# Fitting a nanobody to a DUF3718 domain

This site asks a binder to cover greasy, largely strand-borne side chains while also satisfying the charged and polar groups among them. Burying the first kind tends to pay, but burying the second without a partner is costly. The target is a DUF3718 domain-containing protein from Silicimonas sp., and the binder is a 126-residue nanobody.

Target sequence: MKIETAALVAMSVLATDALAESPAQPLRGLFCASEAHLDAALIRYQAGENMAVILAQLNEFEQVCTLADRISYIVTAPIALGRAGSSGPFKYRAILVAVQVGANLRQIEPPVAVFFFREMPIENAAMET

Starting nanobody: QVQLVESGGGLVQAGGSLRLSCAVSGRTPNVFLSGWFRQAPGKEREFVATIQHALGIPLYADSVKGRFTISRDTAKNMVFLQMNSLKIEDTALYYCAVDTNLDLEGPDSPGVYNYWGQGTQVTVSS

In silico complex, binder last:
Amino acid sequence: MKIETAALVAMSVLATDALAESPAQPLRGLFCASEAHLDAALIRYQAGENMAVILAQLNEFEQVCTLADRISYIVTAPIALGRAGSSGPFKYRAILVAVQVGANLRQIEPPVAVFFFREMPIENAAMET
Amino acid sequence: QVQLVESGGGLVQAGGSLRLSCAVSGRTPNVFLSGWFRQAPGKEREFVATIQHALGIPLYADSVKGRFTISRDTAKNMVFLQMNSLKIEDTALYYCAVDTNLDLEGPDSPGVYNYWGQGTQVTVSS
């Protein structure tokens, strides 16, 4: 029962004030340390390049993006950053609070800001101000 | 291709601190995960901590959470484990390990890591 505690407590605490926040969400896919690295990845992605090749090239000199393929990243407070170009995927910034590894939920401390994209918009994401 | 050398082990009294270091050489841009595992005599290798390089995500075993801190120095290609409030049950051979594959499945599993150091002994006395 310890798996749910940290994430649920964070969800409860975050939902108590002026703006309701989205509940924690399990996500997979590409995650980058900055919007600039995400944008570099998206240029190649929109050109049709394979994700593994994109990652190898972006990470050639320093690891800057990762693929959450067989684990899930539990994020909260997603903020919409707009589309990649005029018609590309939707970009987001969120707070990574836990990682789901098989049956185990492992809390991340301190939480980490992450940048990712989705082909479909995330409902109820806050807009960047 | 990747070589790991641990240091910083030794004898320390319970309640004390040690800092383990792992020098990572070779093709370091390909390292996705760095981790620490430990093995006491007659026991299986146990997950201690891991750090994911791209996002700096640390994960800890429950038995060490709050007492141990994993970190890395990208410029020096080093990984560290700061161990505070040491207990007798922390006595073990500590291994540094890295994963150079794109597969991040089970970062707390020894099977994910494809390069290992020789280990450094930590002995906690009463």

All structures and binding outcomes here are computed, and none is measured. Numbering runs sequentially along each chain, without an antibody scheme.

At the start, the nanobody's CDR1 meets target Gln63, CDR2 covers a hydrophobic patch including Phe31, Tyr73 and Leu96, and CDR3 forms salt bridges with Arg70 and Arg106. Each variant is built on and compared with the baseline, the best design so far. Mutated residues always belong to the binder, and their contact partners to the target.

## 1. Leucine 55 to valine

Leu55, in CDR2, nestles against target Phe31, Cys32, Ala33, Thr66, Tyr73 and Val114. Taken on its own, the mutation appears to disfavor predicted binding. The variant cannot be placed reliably, perhaps because valine is too short to fill the patch in this background.

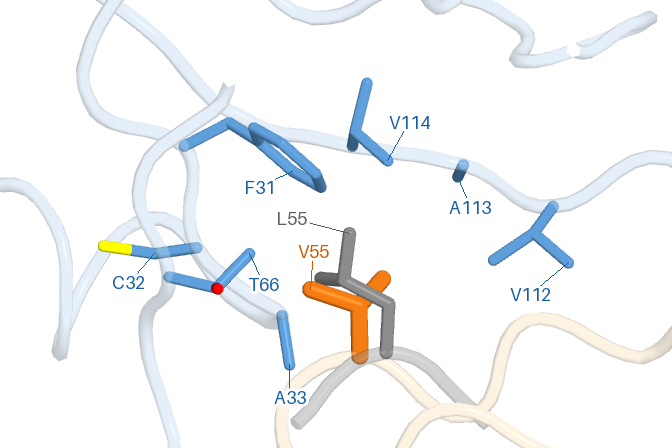
Leucine 55 to valine near target Phe31, Thr66 and Val114, with the old side chain gray, the new one orange and target residues blue. Each close-up shows one of several predicted models, with close polar atoms joined by dashes; the discussion ignores those that don't recur across predictions.

## 2. Aspartate 103 to glutamate

Asp103, in CDR3, forms a salt bridge with target Arg70. Variant and baseline are predicted to bind about equally. Glu103 finds no lasting partner, suggesting that the bridge contributes little. The aspartate stays.

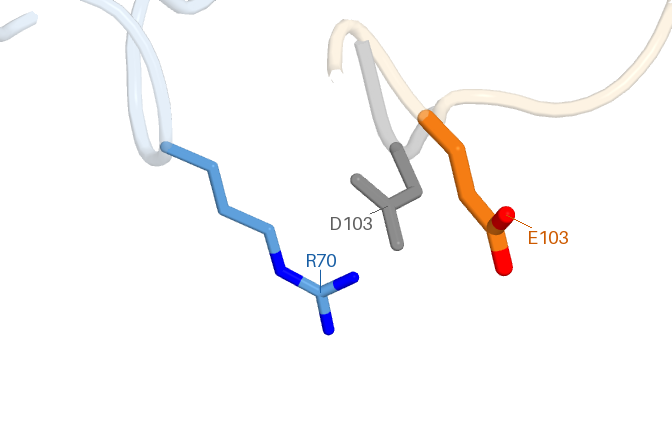
Aspartate 103 to glutamate beside target Arg70.

## 3. Proline 29 to isoleucine, aspartate 108 to serine

The backbone of Pro29, in CDR1, hydrogen-bonds to target Gln63, while Asp108, in CDR3, pairs with Arg106. In this variant, the modelled interaction is greatly weakened. No dependable pose emerges. Losing either proline's rigidity or the salt bridge could be responsible.

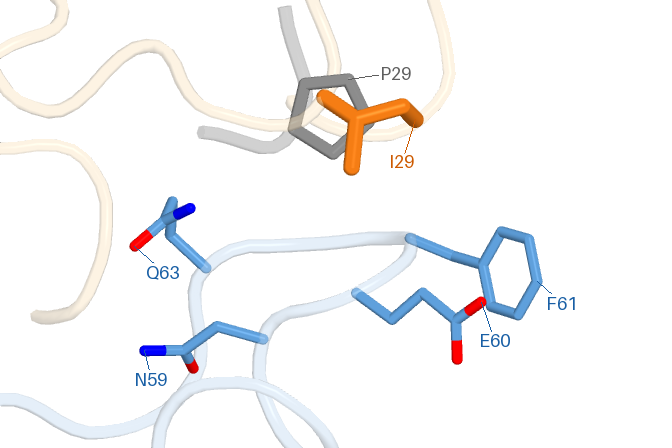
Proline 29 to isoleucine near target Phe61 and Gln63.

## 4. Glutamate 105 to arginine

Glu105, in CDR3, only grazes target Arg70 and Ile71. With arginine, predicted binding deteriorates. The pose becomes uncertain, plausibly because a positive charge now sits near Arg70.

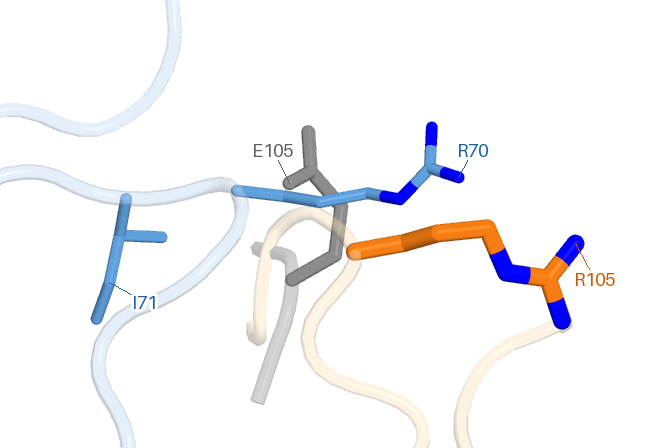
Glutamate 105 to arginine beside target Arg70 and Ile71.

## 5. Proline 107 to alanine

Pro107, in CDR3, rests on target Val101. Per the model, alanine probably enhances recognition by a large margin, and this variant becomes the baseline. Ala107 makes no steady contact, but binder Leu104 reaches target Val99, while binder Gln52 stops leaning on Thr66. I suspect that removing the ring lets CDR3 settle more comfortably.

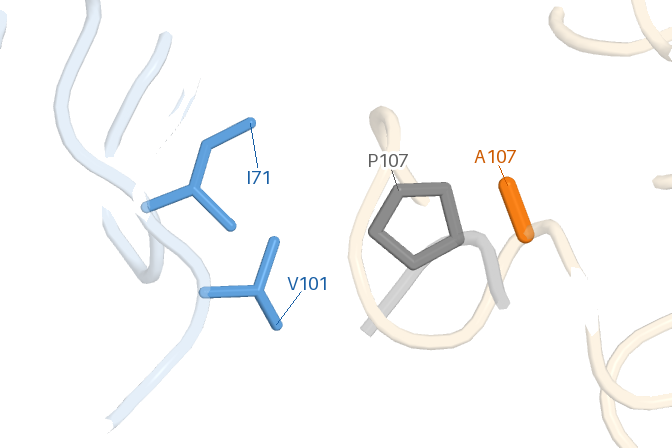
Proline 107 to alanine near target Ile71 and Val101.

## 6. Isoleucine 57 to lysine

Ile57, in CDR2, sits among target Tyr73, Leu96 and Ile108. By itself, lysine appears to disfavor predicted binding strongly. No trustworthy pose remains, and the likely cost is forcing a charge into a hydrophobic cluster.

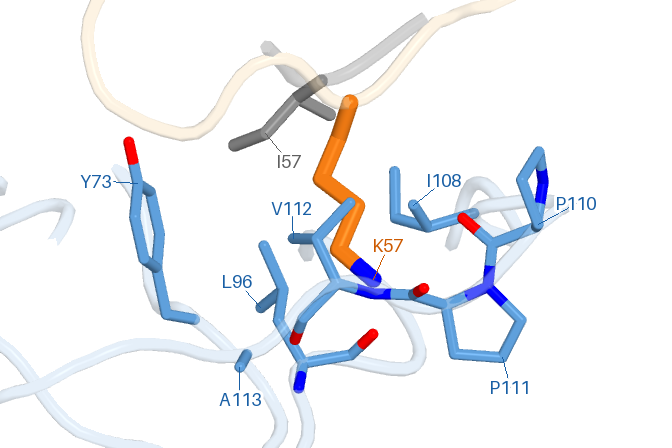
Isoleucine 57 to lysine, laid onto the earlier design's pose, near target Tyr73, Leu96 and Ile108.

## 7. Alanine 54 to valine

Ala54, in CDR2, touches target Gln63 and Cys65. Against the baseline, the valine variant is expected to bind more weakly. Val54 also reaches Val64 and Thr66, but the added contact may amount to crowding by a branched side chain.

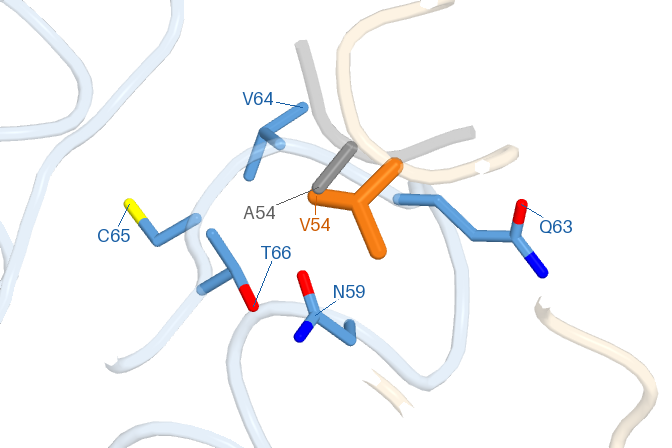
Alanine 54 to valine beside target Gln63, Val64, Cys65 and Thr66.

## 8. Phenylalanine 32 to leucine

Phe32, in CDR1, lies against target Gln63. With leucine, the modelled interaction is strengthened, and the mutation is kept. Leu32 only brushes Gln63, binder Pro29 gains target Phe61, and binder Leu104 loses Val99. A smaller side chain may let CDR1 seat better.

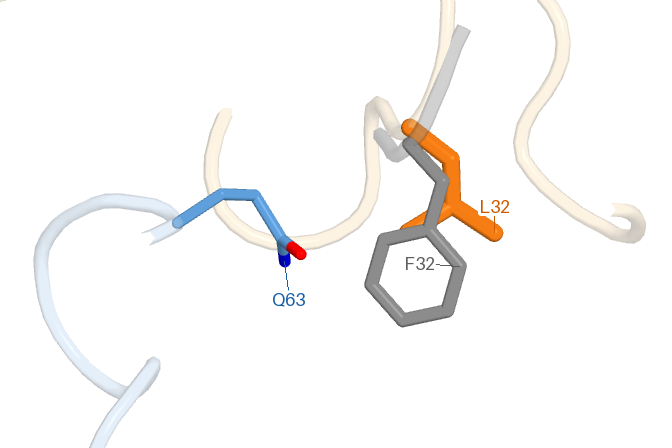
Phenylalanine 32 to leucine beside target Gln63.

## 9. Aspartate 103 to glutamate

In the current baseline, Asp103 hydrogen-bonds to target Thr66 and Tyr73. With glutamate, predicted binding holds steady. Glu103 keeps both bonds and leans on Thr66, and binder Leu104 regains Val99. Either carboxylate seems to serve, and the baseline is unchanged.

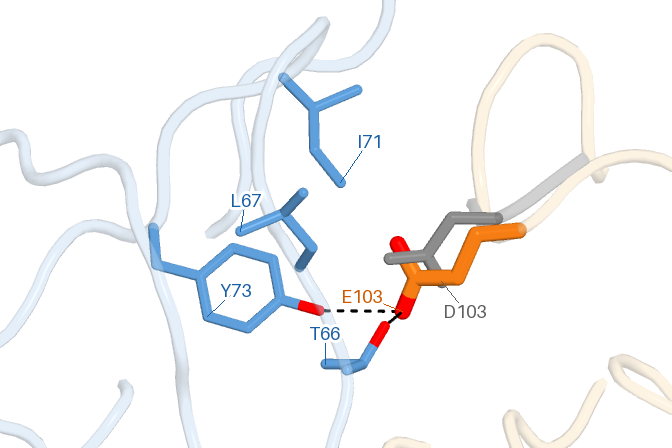
Aspartate 103 to glutamate near target Thr66 and Tyr73.

## 10. Proline 29 to glycine, aspartate 103 to asparagine

Pro29 now contacts target Glu60 and Phe61 as well as bonding to Gln63, and Asp103 bonds to Thr66 and Tyr73. Per the model, the pair probably impairs recognition. Gly29 keeps only the backbone bond, and Asn103 only the bond to Thr66. Either loss could outweigh the contacts that binder Leu55 and Leu104 gain with Val114 and Val99.

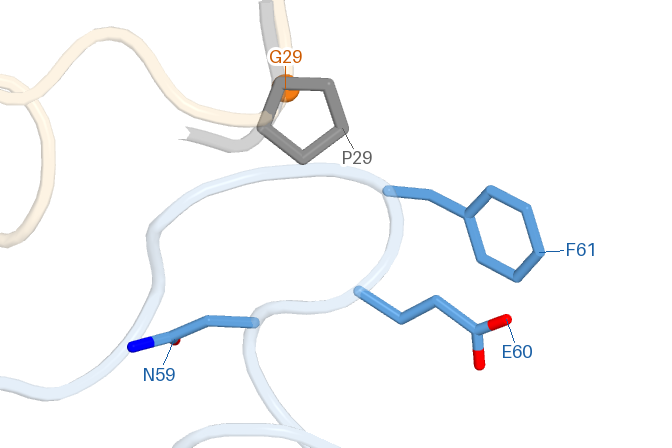
Proline 29 to glycine near target Glu60 and Phe61.

## 11. Leucine 104 to glutamine, glutamate 105 to isoleucine

In CDR3, Leu104 rests on target Ile71, and Glu105 on Arg70 and Val101. Taken together, the mutations appear to disfavor predicted binding strongly. Gln104 merely skims Ile71 and Tyr73, while Ile105 adds Ile71 to the old contacts. Binder Pro29 loses its grip, although binder Gln52 and Thr74 gain hydrogen bonds. The nanobody seems to shift, and this variant alone cannot say which mutation drives that.

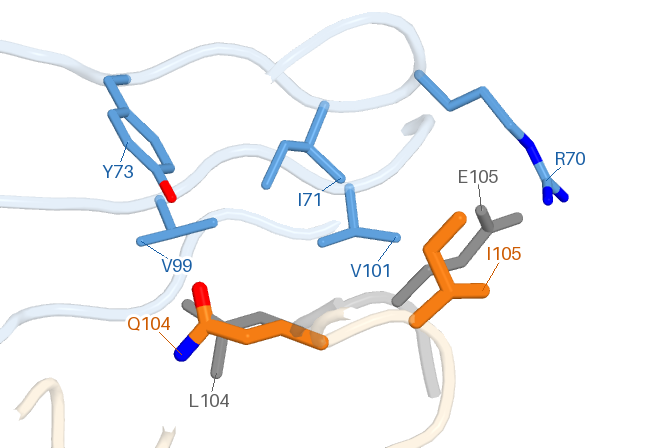
Leucine 104 to glutamine and glutamate 105 to isoleucine near target Arg70, Ile71, Tyr73 and Val101.

## 12. Leucine 104 to lysine

Here only Leu104, the partner of target Ile71, changes. The variant is predicted to bind far more weakly than the baseline. Lys104 still touches Ile71, but again binder Pro29 lets go and binder Thr74 meets target Glu62. A polar tip on this greasy surface may tilt the whole nanobody.

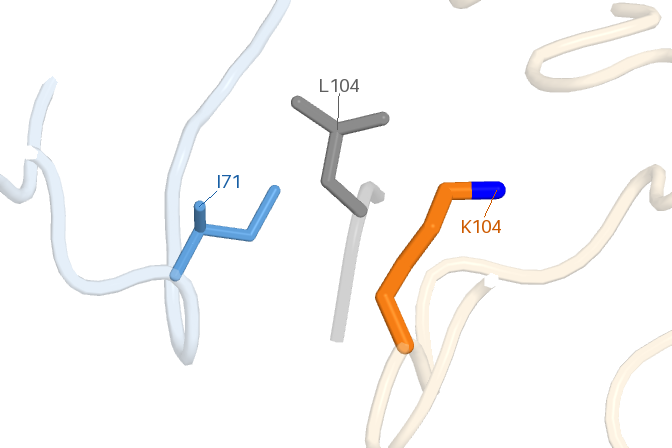
Leucine 104 to lysine beside target Ile71, with the old binder laid onto the new pose.

## 13. Glutamate 105 to isoleucine

Glu105, lying against target Arg70 and Val101, now changes alone. The modelled interaction is preserved, and the baseline stands. Ile105 keeps both contacts, and it and binder Asp103 pick up Ile71. This tolerance points to Gln104 as the main liability in variant 11.

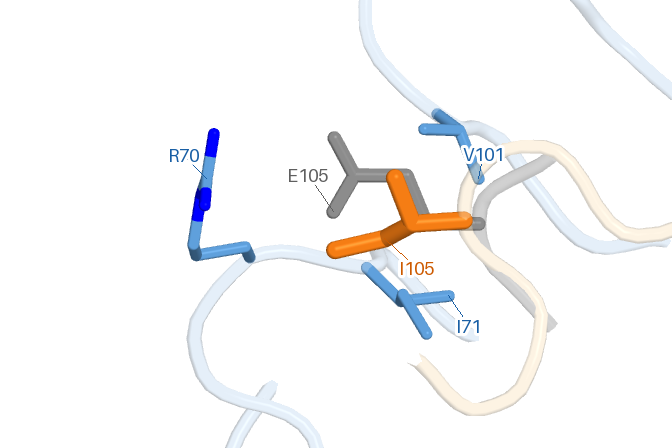
Glutamate 105 to isoleucine among target Arg70, Ile71 and Val101.

## 14. Leucine 55 to valine, proline 58 to arginine

In CDR2, Leu55 covers target Phe31, Cys32, Ala33, Thr66 and Tyr73, while Pro58 skims Ile108, Glu109, Pro110 and Val112. Predicted binding improves, and both mutations enter the baseline.

Val55 trades Thr66 and Tyr73 for Val114, and Arg58 makes a backbone-to-backbone hydrogen bond with Glu109. Binder Leu59 gains target Val99, and hydrogen bonds shuffle around Thr66 and Tyr73. Replacing proline supplies a backbone NH, which may explain the gain. Valine fared worse alone in variant 1, but the background differs, so neither mutation can take sole credit.

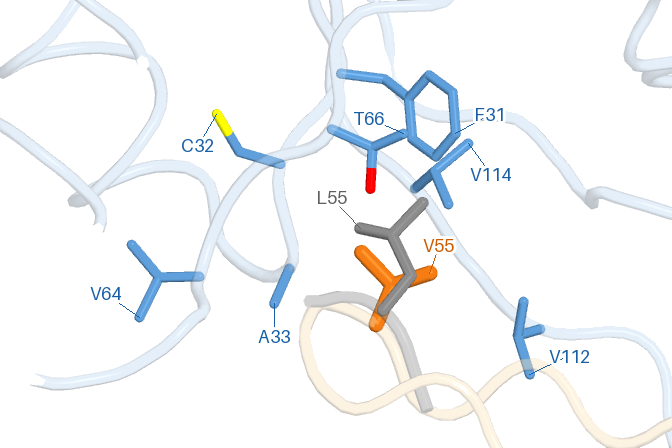
Leucine 55 to valine near target Phe31, Cys32, Ala33 and Val114.

## 15. Glutamate 105 to alanine

Glu105 now forms a salt bridge with target Arg70 and touches Ile71. Per the model, alanine probably impairs recognition. Ala105 hardly reaches Ile71, binder Pro29 loses Phe61, and binder Tyr60 loses its backbone bond to Arg106. Alanine offers neither glutamate's charge nor isoleucine's bulk, and one or the other seems to be needed.

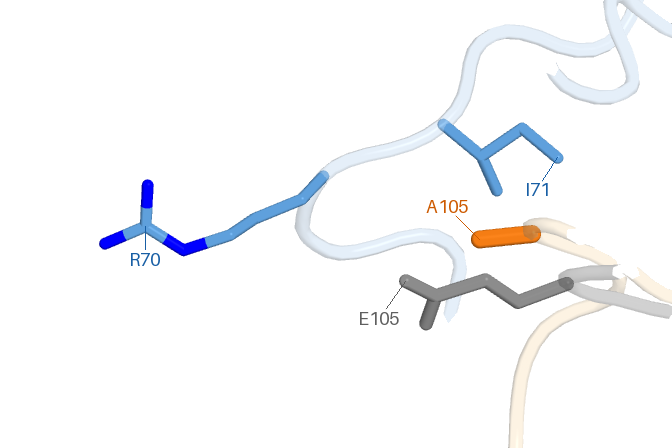
Glutamate 105 to alanine beside target Arg70 and Ile71.

## 16. Glycine 56 to glutamine, alanine 107 to lysine

Gly56, in CDR2, is only just in reach of target Val112, as Ala107 is of Val101. Together, the mutations appear to disfavor predicted binding. Both new side chains stay peripheral, but binder Pro29 loses Phe61 and Gln63, and binder Asp103 approaches the like charge of target Asp69. The contacts do not reveal which mutation causes this.

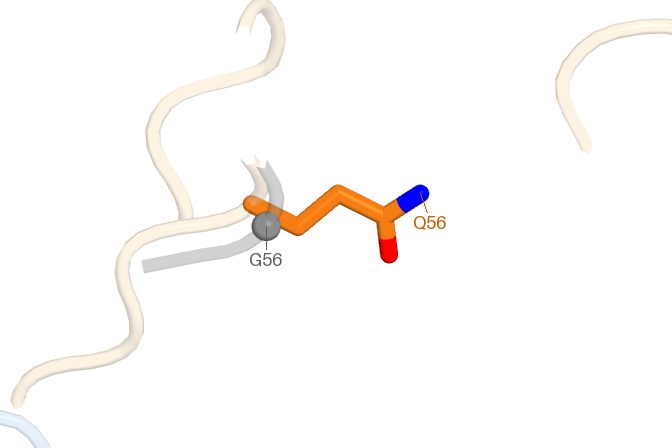
Glycine 56 to glutamine, with no target residue close enough to draw.

## 17. Glycine 56 to serine

Gly56, at the fringe of target Val112, now changes alone. Variant and baseline are expected to bind about the same. Ser56 is equally peripheral, so a small side chain seems tolerated without adding anything. Glycine stays.

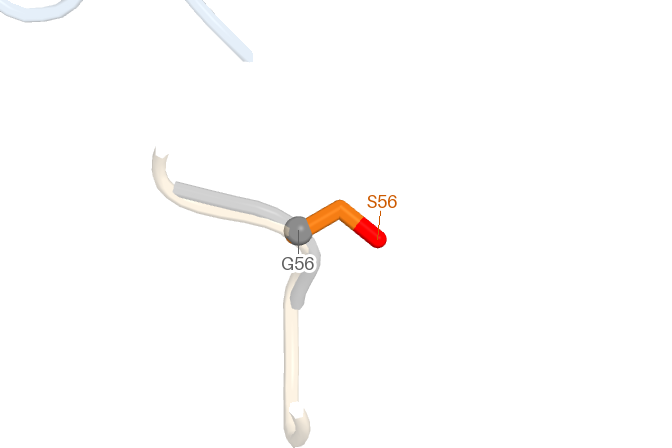
Glycine 56 to serine, with no target residue near enough to show.

## 18. Arginine 58 to valine, alanine 107 to isoleucine

Arg58 bonds through its backbone to target Glu109, and Ala107 grazes Val101. In this variant, the modelled interaction is greatly weakened. Val58 keeps the backbone bond, Ile107 meets Ile71, and binder Asp103 pairs with Arg70. However, binder Leu104 loses Tyr73 and Val99, and binder Tyr60 loses Arg106. Bulk at 107 may displace CDR3, though losing the arginine could also matter.

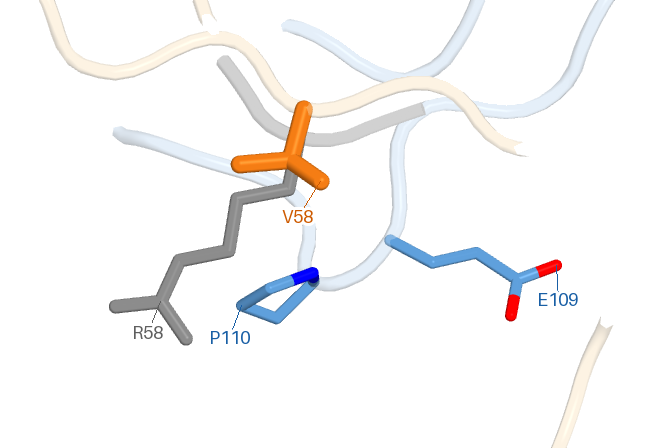
Arginine 58 to valine beside target Glu109 and Pro110.

## What this target wants

The best design is variant 14, carrying phenylalanine 32 to leucine, leucine 55 to valine, proline 58 to arginine and proline 107 to alanine. It is predicted to bind far better than the start, with a confidently modelled interface.

Final nanobody: QVQLVESGGGLVQAGGSLRLSCAVSGRTPNVLLSGWFRQAPGKEREFVATIQHAVGIRLYADSVKGRFTISRDTAKNMVFLQMNSLKIEDTALYYCAVDTNLDLEGADSPGVYNYWGQGTQVTVSS

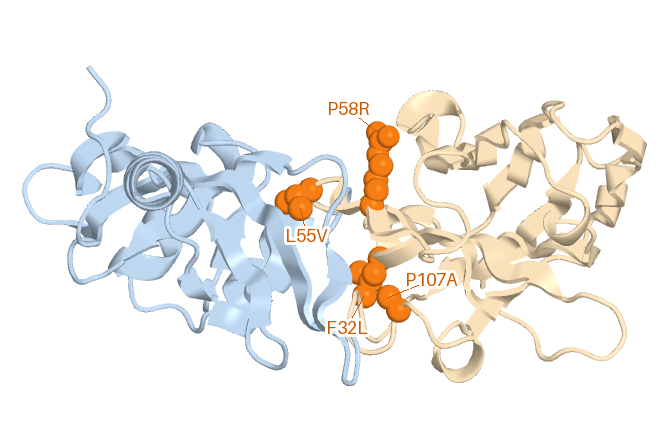
The final complex, with the target pale blue, the binder pale orange and side chains that differ from the start as orange spheres.

The predictions favor hydrophobic anchors on the binder: Ile57 against target Tyr73, Leu96 and Ile108, Leu104 against Tyr73 and Val99, and an aliphatic residue at 55 over Phe31, with valine favored only in the later background alongside Arg58. They also favor modest side chains nearby, with alanine at binder positions 54 and 107 and leucine at 32.

Around these anchors, the favored design bonds through the backbones of Pro29, Arg58 and Tyr60 to target Gln63, Glu109 and Arg106. Binder Lys65, Glu105 and Asp108 pair with target Glu109, Arg70 and Arg106, though the individual worth of Lys65 and Asp108 is untested. Position 103 accepts either acid, 105 tolerated isoleucine in an earlier baseline, and 56 tolerates serine.

The predictions argue against lysine at 57, polar side chains at 104, arginine or alanine at 105, valine at 54 and proline at 107. Replacing Pro29 or enlarging Ala107 also looks risky, though the evidence comes only from paired mutations.